Biochemist: The target is EthD, an ethyl tert-butyl ether degradation protein from Actinomycetes: MIATDTTGSTDRTDRTDRTDPSDPAAAPARFIVLWERPTDPEAFERHYRDVHIPLAGKIPGLRSYAICDNPLPVRGEPYFRVAELRWDTMDDLRVGIASPEGDATAKDVEELQRYAECRSFVLGPFEELLEGLRG

The starting nanobody, numbered sequentially along its chain, is: QVQLQESGGGLVQAGGSLRLSCAASGSLSDVFGVGWYRQAPGKEREFVAAIFGGGSTYYADSVKGRFTISRDNAKNTVYLQMNSLKPEDTAVYYCAVLGLYPRIQRYWGQGTQVTVSS

This is the structural model for those sequences.
Amino acid sequence: MIATDTTGSTDRTDRTDRTDPSDPAAAPARFIVLWERPTDPEAFERHYRDVHIPLAGKIPGLRSYAICDNPLPVRGEPYFRVAELRWDTMDDLRVGIASPEGDATAKDVEELQRYAECRSFVLGPFEELLEGLRG
Amino acid sequence: QVQLQESGGGLVQAGGSLRLSCAASGSLSDVFGVGWYRQAPGKEREFVAAIFGGGSTYYADSVKGRFTISRDNAKNTVYLQMNSLKPEDTAVYYCAVLGLYPRIQRYWGQGTQVTVSS
């Protein structure tokens, strides 16, 4: 999808056709955050739940905000928390990240980083491989 | 780390134009996006425009049709062309790198003053 801003054309209300799951350009976009073990888990948790979650929940266009605590390691570095924020499209994610609410959330990550390091990345569409293997 | 330097601000009459530049110390080809924000005295910082790695752009409603963001990857520079300026556009304008792997941190420039006289 090319989200080119033109005079009056960046309105999200004109993107309803982009929620079609059969359209690759409408594929969901995800912001993933991997939190390492905090130095003070109780203080981290108080701030995360009392401050961070409410801030992030205000980000425009957000369709899902979910966490998984203490994911079970199979191989590699253990993590304390995985967070997933999800939008309907990559452009919706870009708008959310650039928004004032996205800025406030990013600033608040600095407060959480007093306790724990994090890594983050953005995921676009997944390529489905299993159907090709069964072909 | 990326360092940002804004330039191109100044005093301009209402209806005039300015072009702001945001020069980066490193490659912008690896950043998720670059945004322009502004802050008027006594007000909170507000979003103006952003350009992302794939070339997509986004604008605040207050500037649509008047401002254009663009990027020159060879010069590691992002531009904000501001036309039809109004006194309400008076602010310090900041550029910021949005989302730089592996951290979520934003990197801000020092800002450049834009003053639009009536």
């Amino acid at each position: 999808m090319i989200a080119t801003d033109t005079t009056g054309s960046t309105d999200r209300t004109d993107r309803t056709d982009r929620t079609d799951p059969s359209d690759p350009a409408a594929a969901p976009a995800r912001f993933i955050v991997l939190w390492e073990r905090p130095t003070d888990p109780e203080a981290f948790e108080r701030h995360y739940r009392d401050v961070h979650i409410p801030l992030a929940g205000k980000i425009p266009g957000l369709r899902s905000y979910a966490i998984c605590d203490n994911p079970l390691p199979v191989r590699g570095e253990p993590y304390f928390r995985v967070a997933e924020l999800r939008w309907d499209t990559m452009d919706d994610l870009r708008v959310g990240i650039a928004s004032p609410e996205g800025d406030a959330t990013a600033k608040d990550v600095e407060e959480l980083q007093r306790y724990a390091e994090c890594r983050s990345f953005v995921l676009g569409p997944f390529e489905e491989l299993l159907e090709g293997l069964r072909g | 780390q990326v360092q940002l330097q804004e330039s191109g601000g100044g005093l301009v009459q209402a209806g005039g134009s300015l072009r702001l530049s945001c020069a980066a110390s490193g490659s912008l080809s690896d950043v998720f996006g670059v945004g322009w924000y502004r802050q008027a005295p006594g007000k909170e910082r507000e979003f103006v425009a952003a350009i992302f790695g794939g070339g997509s752009t986004y604008y605040a409603d207050s500037v649509k049709g008047r401002f254009t963001i663009s990027r020159d990857n060879a010069k590691n520079t992002v531009y904000l062309q501001m036309n039809s300026l109004k006194p309400e556009d008076t602010a310090v304008y900041y550029c910021a790198v949005l989302g730089l792997y592996p951290r979520i941190q934003r990197y801000w420039g020092q800002g450049t003053q834009v003053t639009v006289s009536s």

Structural biologist: Every effect here rests on a model's assessment of a predicted interface, so structures and outcomes alike are computed, not measured.

Biochemist: What happens with p.Ser56Gly and p.Tyr59Asn in the binder's CDR2, plus p.Pro102Leu in CDR3?

Structural biologist: Predicted binding is weaker. Ser56 and Tyr59 only graze the target, while Pro102 makes a backbone hydrogen bond with target Ser120. The model cannot place the mutant reliably. Losing proline's rigidity could unsettle the loop, but the three mutations cannot be separated. The starting design remains the incumbent.

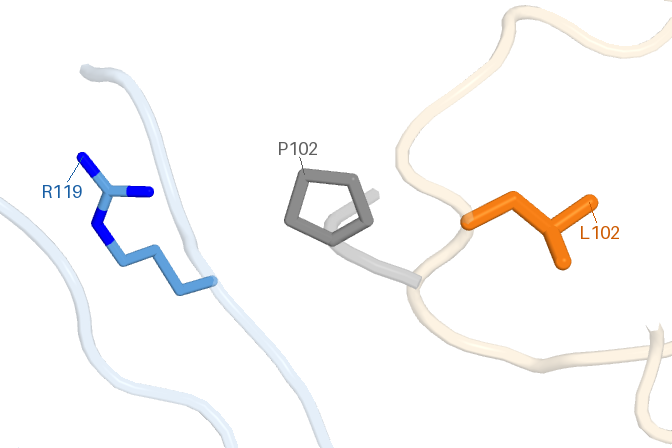
Mutation p.Pro102Leu is overlaid on the earlier pose near target Arg119, with the old side chain gray, the new one orange and target residues blue. Only one of the repeated predictions is pictured each time, with dashes for its possible hydrogen bonds; some don't hold up in repeat predictions, and the text doesn't count them.

Biochemist: What about p.Arg106His in CDR3?

Structural biologist: This design is less likely to bind, by the model. Arg106 forms a salt bridge with target Asp103 and hydrogen-bonds to the backbone of target Ile97. With histidine, no dependable pose emerges. In this setting, a shorter, mostly neutral side chain may struggle to replace those contacts.

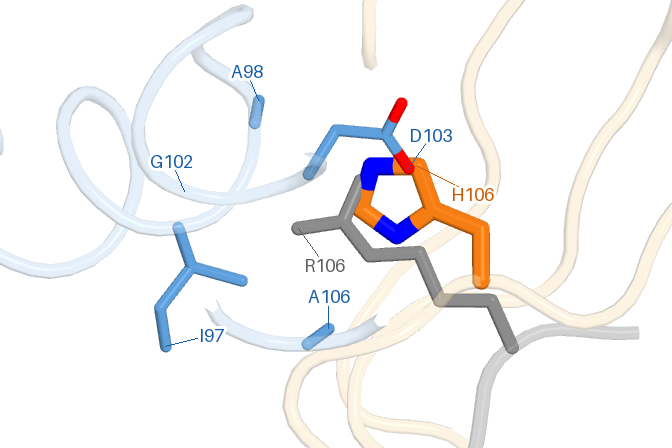
Mutation p.Arg106His is overlaid on the earlier pose beside target Ile97, Ala98 and Asp103.

Biochemist: And its neighbor, with p.Gln105Thr?

Structural biologist: That is expected to hurt. Gln105 only brushes target Gln113, yet the threonine design has no trustworthy placement. So faint a contact does not explain the loss.

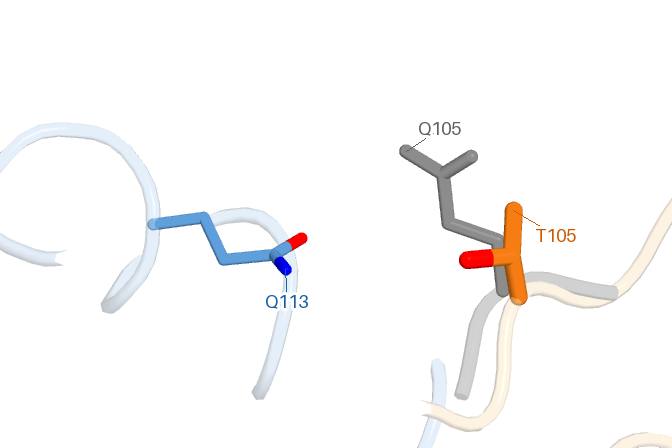
Mutation p.Gln105Thr is overlaid on the earlier pose near target Gln113.

Biochemist: How does p.Phe32Trp in CDR1 fare?

Structural biologist: Predicted affinity is lower. Phe32 rests against target Leu93, Arg94, Ile97 and Val122, a largely hydrophobic patch. Tryptophan leaves the docking uncertain, perhaps because the patch has little room for anything larger than a phenyl ring.

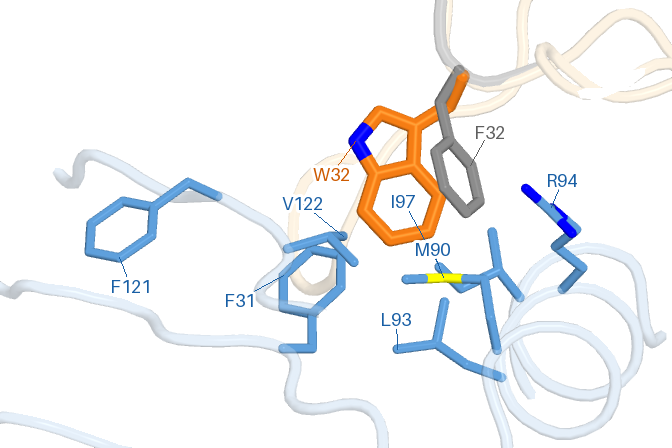
Mutation p.Phe32Trp is overlaid on the earlier pose among target Leu93, Arg94, Ile97 and Val122.

Biochemist: What does p.Thr57Asn do in CDR2?

Structural biologist: Predicted binding is essentially unchanged. Thr57 skims target Thr10, and asparagine has no consistent partner. The pose shifts and the backbone of binder Gly53 gains a hydrogen bond to target Arg94, without a net benefit. The incumbent stays.

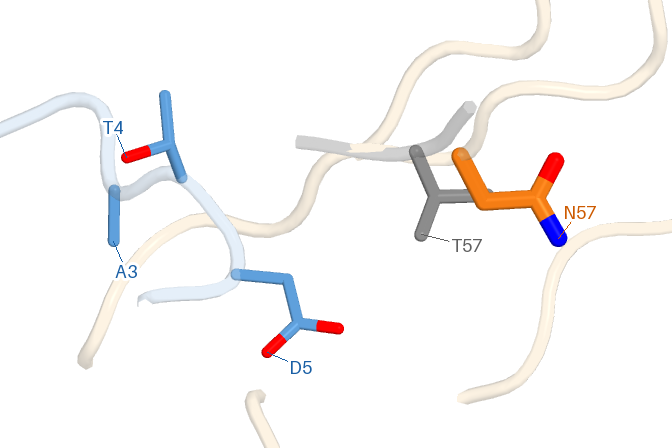
Mutation p.Thr57Asn is shown with target Ala3, Thr4 and Asp5.

Biochemist: And p.Phe52Met, in the same loop?

Structural biologist: Predicted binding is reduced. Phe52 lies against Arg94 on a target helix, and with methionine the model finds no convincing arrangement. A flat aromatic ring probably suits arginine's long side chain better than a flexible one does.

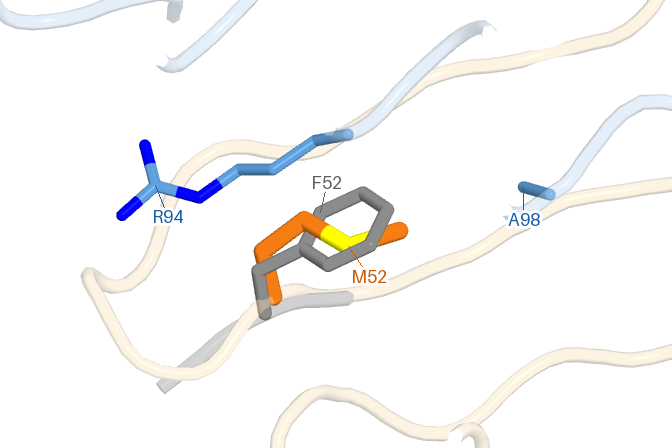
Mutation p.Phe52Met is overlaid on the earlier pose beside target Arg94 and Ala98.

Biochemist: What comes of p.Tyr101Leu in CDR3?

Structural biologist: The design is much less likely to bind, by the model. Tyr101 hardly meets target Ser120, but leucine leaves the complex poorly defined. The contacts cannot account for so large an effect; tyrosine might support the loop's shape.

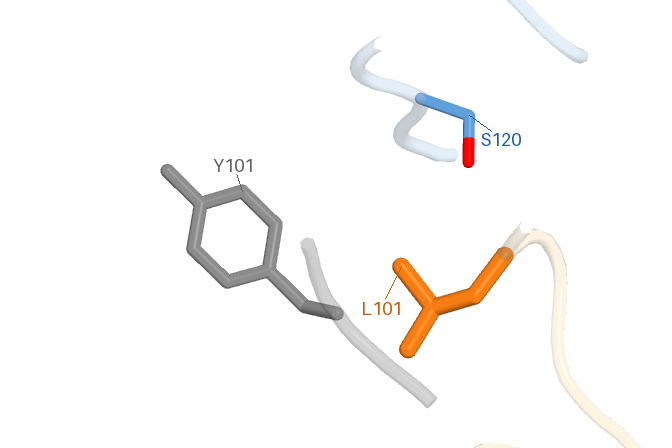
Mutation p.Tyr101Leu is overlaid on the earlier pose near target Ser120.

Biochemist: What about p.Leu28Ile and p.Asp30Gly in CDR1, with p.Gly99Glu in CDR3?

Structural biologist: Predicted binding is improved, and this design becomes the incumbent. None of these positions holds a steady target contact before or after, but the pose moves. Binder Tyr37 now packs against target Ala98 and Pro100, and binder Leu98 against target Ile97. Meanwhile, binder Phe32 leaves target Leu93, binder Phe47 leaves target Ala98, and binder Arg45 loses its salt bridge to target Asp103. The benefit seems indirect, perhaps through loop shape, and no single mutation can be credited.

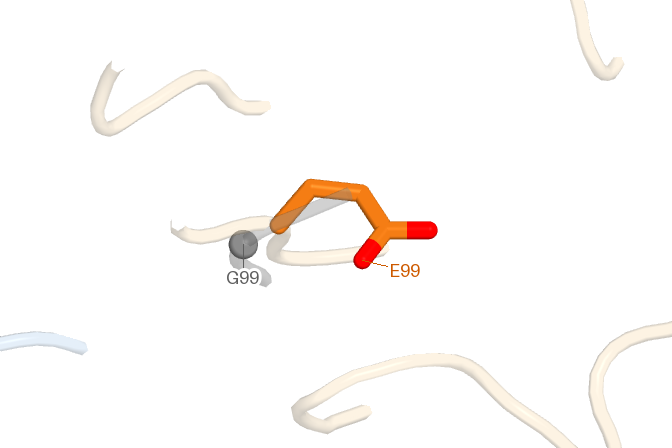
Mutation p.Gly99Glu is shown with the old binder overlaid on the new pose and no target residue close enough to draw.

Biochemist: On that background, how do p.Phe52Leu, p.Leu100Gly and p.Arg106Ala fare together?

Structural biologist: Predicted affinity is far lower. In the incumbent, Phe52 covers target Arg94 and Ala98, and Leu100 touches target Ile97. Arg106 pairs with target Asp103 and hydrogen-bonds to the target backbone from Ile97 to Ser99. No reliable pose remains, plausibly because all three side chains shrink at once, though their shares are unknown.

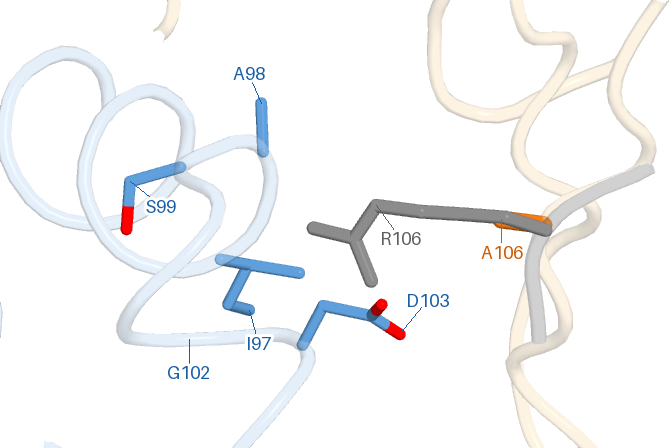
Mutation p.Arg106Ala is overlaid on the earlier pose beside target Ile97, Ala98, Ser99 and Asp103.

Biochemist: And p.Leu100Phe alone, in CDR3?

Structural biologist: It is expected to hurt. Phenylalanine keeps leucine's contact with target Ile97 and reaches target Val122, and binder Ser56 gains a hydrogen bond to target Asp91. However, the shifted pose costs binder Tyr37 its packing on target Ala98 and Pro100, and binder Leu98 its packing on target Ile97. The bigger ring apparently gains locally at the expense of the overall fit.

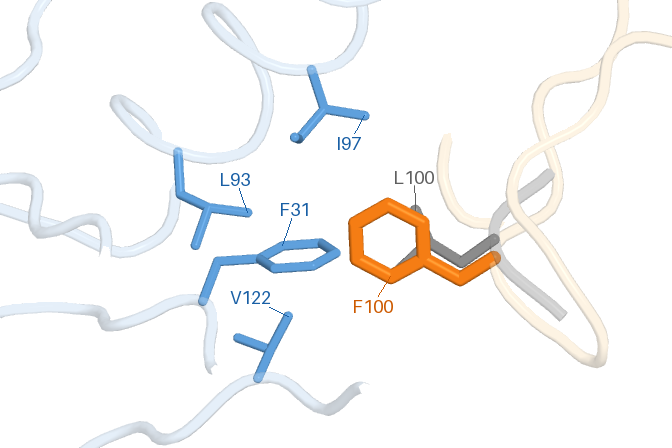
Mutation p.Leu100Phe is shown with target Phe31, Leu93, Ile97 and Val122.

Biochemist: What happens when p.Ser56Gly joins p.Leu98Met and p.Arg106Tyr?

Structural biologist: Predicted binding is weaker. The pose shifts, though glycine still grazes target Asp91 and methionine keeps leucine's contacts with target Ile97 and Ala98. Tyrosine lies against target Asp103 without arginine's salt bridge, and of the backbone hydrogen bonds keeps only that to target Ala98. The thinner polar network may contribute, but this design does not isolate it.

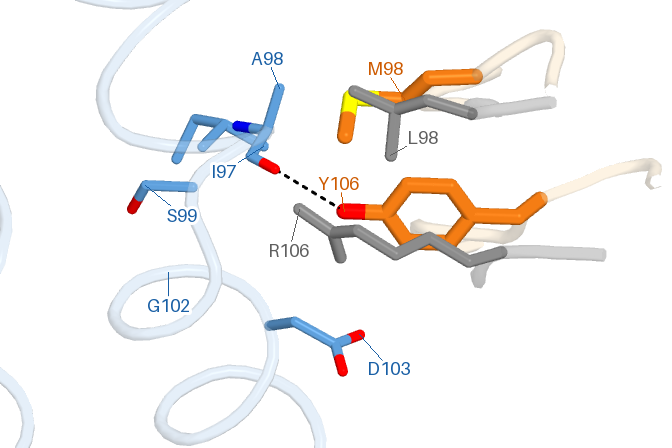
Mutations p.Arg106Tyr and p.Leu98Met are shown with target Ile97, Ala98, Ser99 and Asp103.

Biochemist: What does p.Leu98Ile do in CDR3?

Structural biologist: Predicted binding is much stronger, making this the new incumbent. Leucine touches target Ile97 and Ala98, whereas isoleucine touches only Ala98, so the contacts do not explain the gain. Isoleucine branches close to the backbone and favors extended conformations, which might steady the base of the loop.

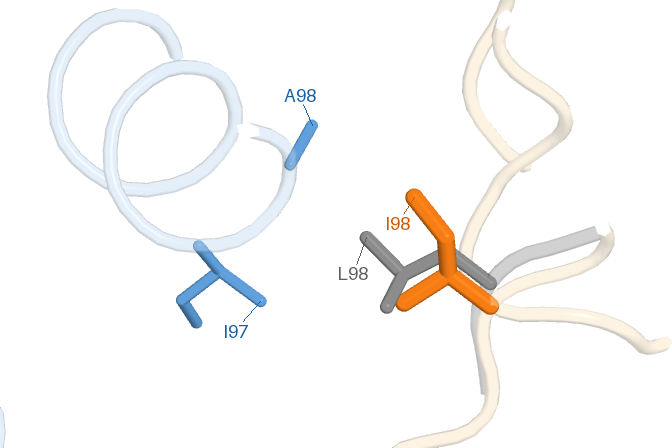
Mutation p.Leu98Ile is shown with target Ile97 and Ala98.

Biochemist: How about p.Phe52Thr and p.Ser56Asn in CDR2, with p.Ile104Thr in CDR3?

Structural biologist: These are expected to hurt badly. In the incumbent, Phe52 packs against target Arg94 and Ala98, Ser56 hydrogen-bonds to target Asp91, and Ile104 nestles among target Phe31, Ile97 and Ala106. The mutant's placement is uncertain. Small, polar threonines probably replace that hydrophobic packing poorly, though no one mutation can be blamed.

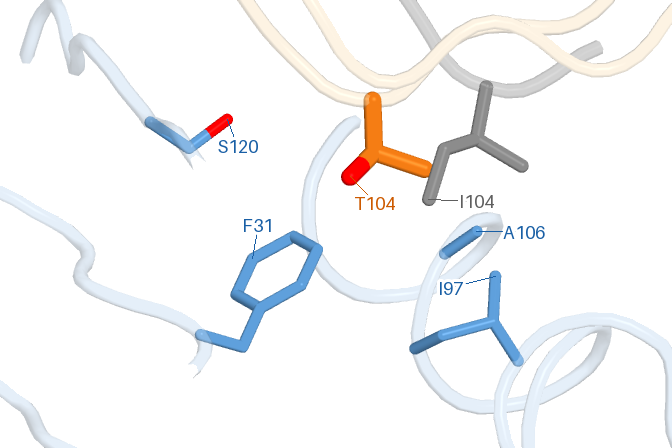
Mutation p.Ile104Thr is shown with target Phe31, Ile97, Ala106 and Ser120.

Biochemist: What is the effect of p.Leu100Lys?

Structural biologist: Predicted binding is sharply reduced. Leu100 sits against target Ile97, and the lysine design yields no credible pose. A charge is probably costly beside this nonpolar surface. Taken with phenylalanine's result, that suggests a preference for a medium-sized hydrophobic residue.

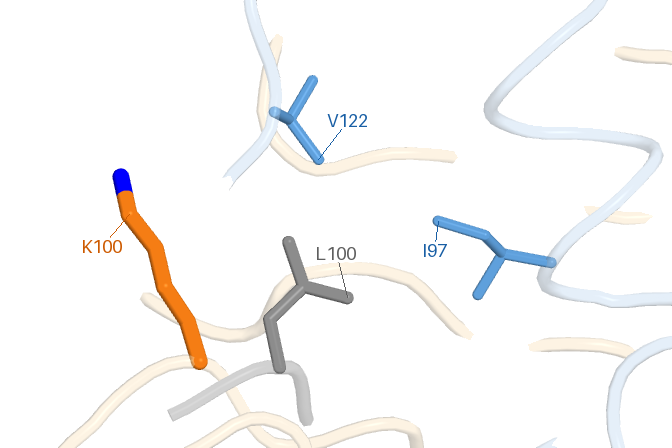
Mutation p.Leu100Lys is overlaid on the earlier pose beside target Ile97 and Val122.

Biochemist: And p.Ile98Pro?

Structural biologist: Predicted affinity is much lower. Ile98 packs against target Ala98, while with proline the model cannot settle on a binding arrangement. Proline lacks a backbone amide hydrogen and restricts backbone angles, so it may distort the strand leading into CDR3.

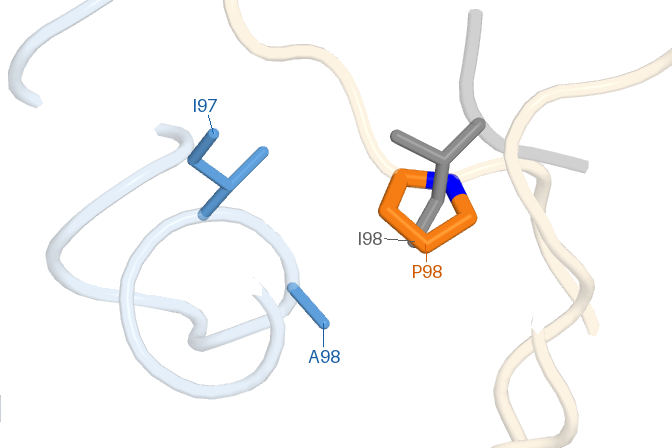
Mutation p.Ile98Pro is overlaid on the earlier pose beside target Ile97 and Ala98.

Biochemist: What about p.Leu100Gly, p.Arg103Glu and p.Arg106Thr, all in CDR3?

Structural biologist: This design is far less likely to bind, by the model. The incumbent's Leu100 touches target Ile97, and its Arg103 and Arg106 form salt bridges with target Glu110 and Asp103, respectively. The mutant has no dependable pose. Glutamate could repel Glu110, while glycine and threonine offer less reach and packing, but these effects are entangled.

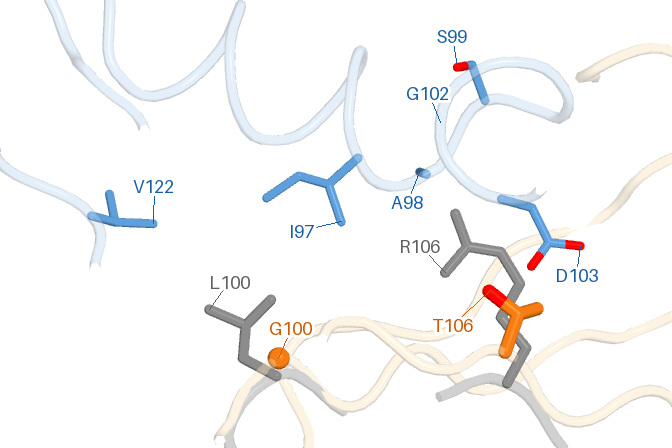
Mutations p.Arg106Thr and p.Leu100Gly are overlaid on the earlier pose near target Ile97, Ala98, Asp103 and Val122.

Biochemist: How does p.Arg106His fare in the present incumbent?

Structural biologist: Here predicted affinity is higher, and the design takes over as incumbent. Histidine trades the salt bridge for a hydrogen bond to target Asp103 and still packs against it. Its hydrogen bonds to the target backbone go to Ile97 and Ala98, where arginine's go to Ile97 and Ser99. Framework Phe47 also gains packing on target Val95, Ala98 and Ser99. The same mutation is unfavorable in the starting design, so the intervening mutations presumably position the loop to suit the shorter side chain.

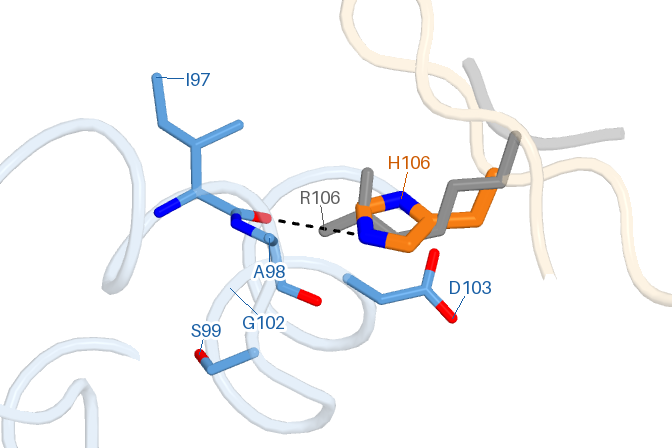
Mutation p.Arg106His is shown with target Ile97, Ala98, Ser99 and Asp103.

Biochemist: What does p.Phe32Tyr do in CDR1?

Structural biologist: Predicted binding is far weaker, so the incumbent stands. Phe32 packs against target Arg94 and Ile97, and tyrosine leaves the pose in doubt. As with tryptophan, added bulk and a polar group may fit poorly in this snug, largely nonpolar spot.

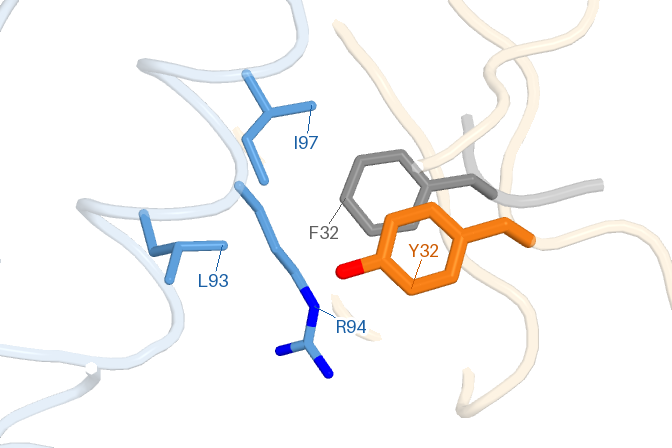
Mutation p.Phe32Tyr is shown with target Leu93, Arg94 and Ile97.

Biochemist: Which design is best overall?

Structural biologist: The one carrying p.Leu28Ile, p.Asp30Gly, p.Leu98Ile, p.Gly99Glu and p.Arg106His. Its predicted binding is far stronger than the starting design's, and its interface is modelled with confidence.

Its sequence is: QVQLQESGGGLVQAGGSLRLSCAASGSISGVFGVGWYRQAPGKEREFVAAIFGGGSTYYADSVKGRFTISRDNAKNTVYLQMNSLKPEDTAVYYCAVIELYPRIQHYWGQGTQVTVSS

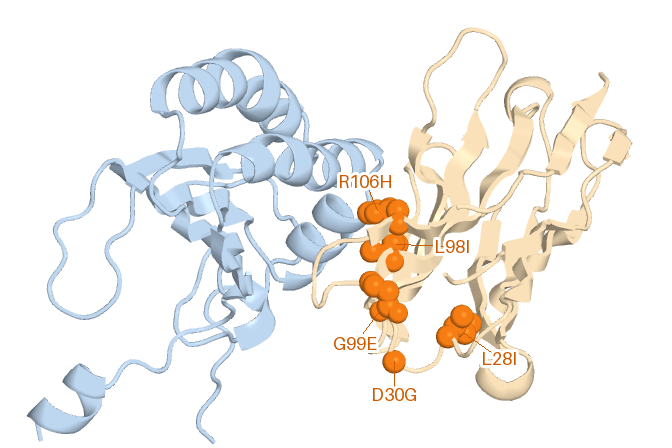
The whole final complex is shown with the target pale blue, the binder pale orange and side chains that differ from the start as orange spheres.

Biochemist: So what does this target want from a binder?

Structural biologist: The predictions favor aromatic and aliphatic packing around target Arg94 to Pro100. Binder Phe32 and Phe52 meet Arg94, Phe47 and Tyr58 cover Val95, Ile98 touches Ala98, and Tyr37 hydrogen-bonds to that alanine's backbone. Binder Ile104 supplies a hydrophobic side chain for target Phe31, Ile97 and Ala106.

Acidic target residues are matched by donors or positive charge: binder Ser56 for Asp91, Arg103 for Glu110, and His106 and Trp108 for Asp103. These pairings come mostly from the modelled structure rather than isolated mutations, and histidine is favored at 106 only with the other mutations in place.

In the binder, the predictions disfavor larger rings at 32, methionine at 52, proline at 98, and phenylalanine or lysine at 100. They also favor keeping Tyr101 and Gln105, which seem to matter despite scarcely touching the target.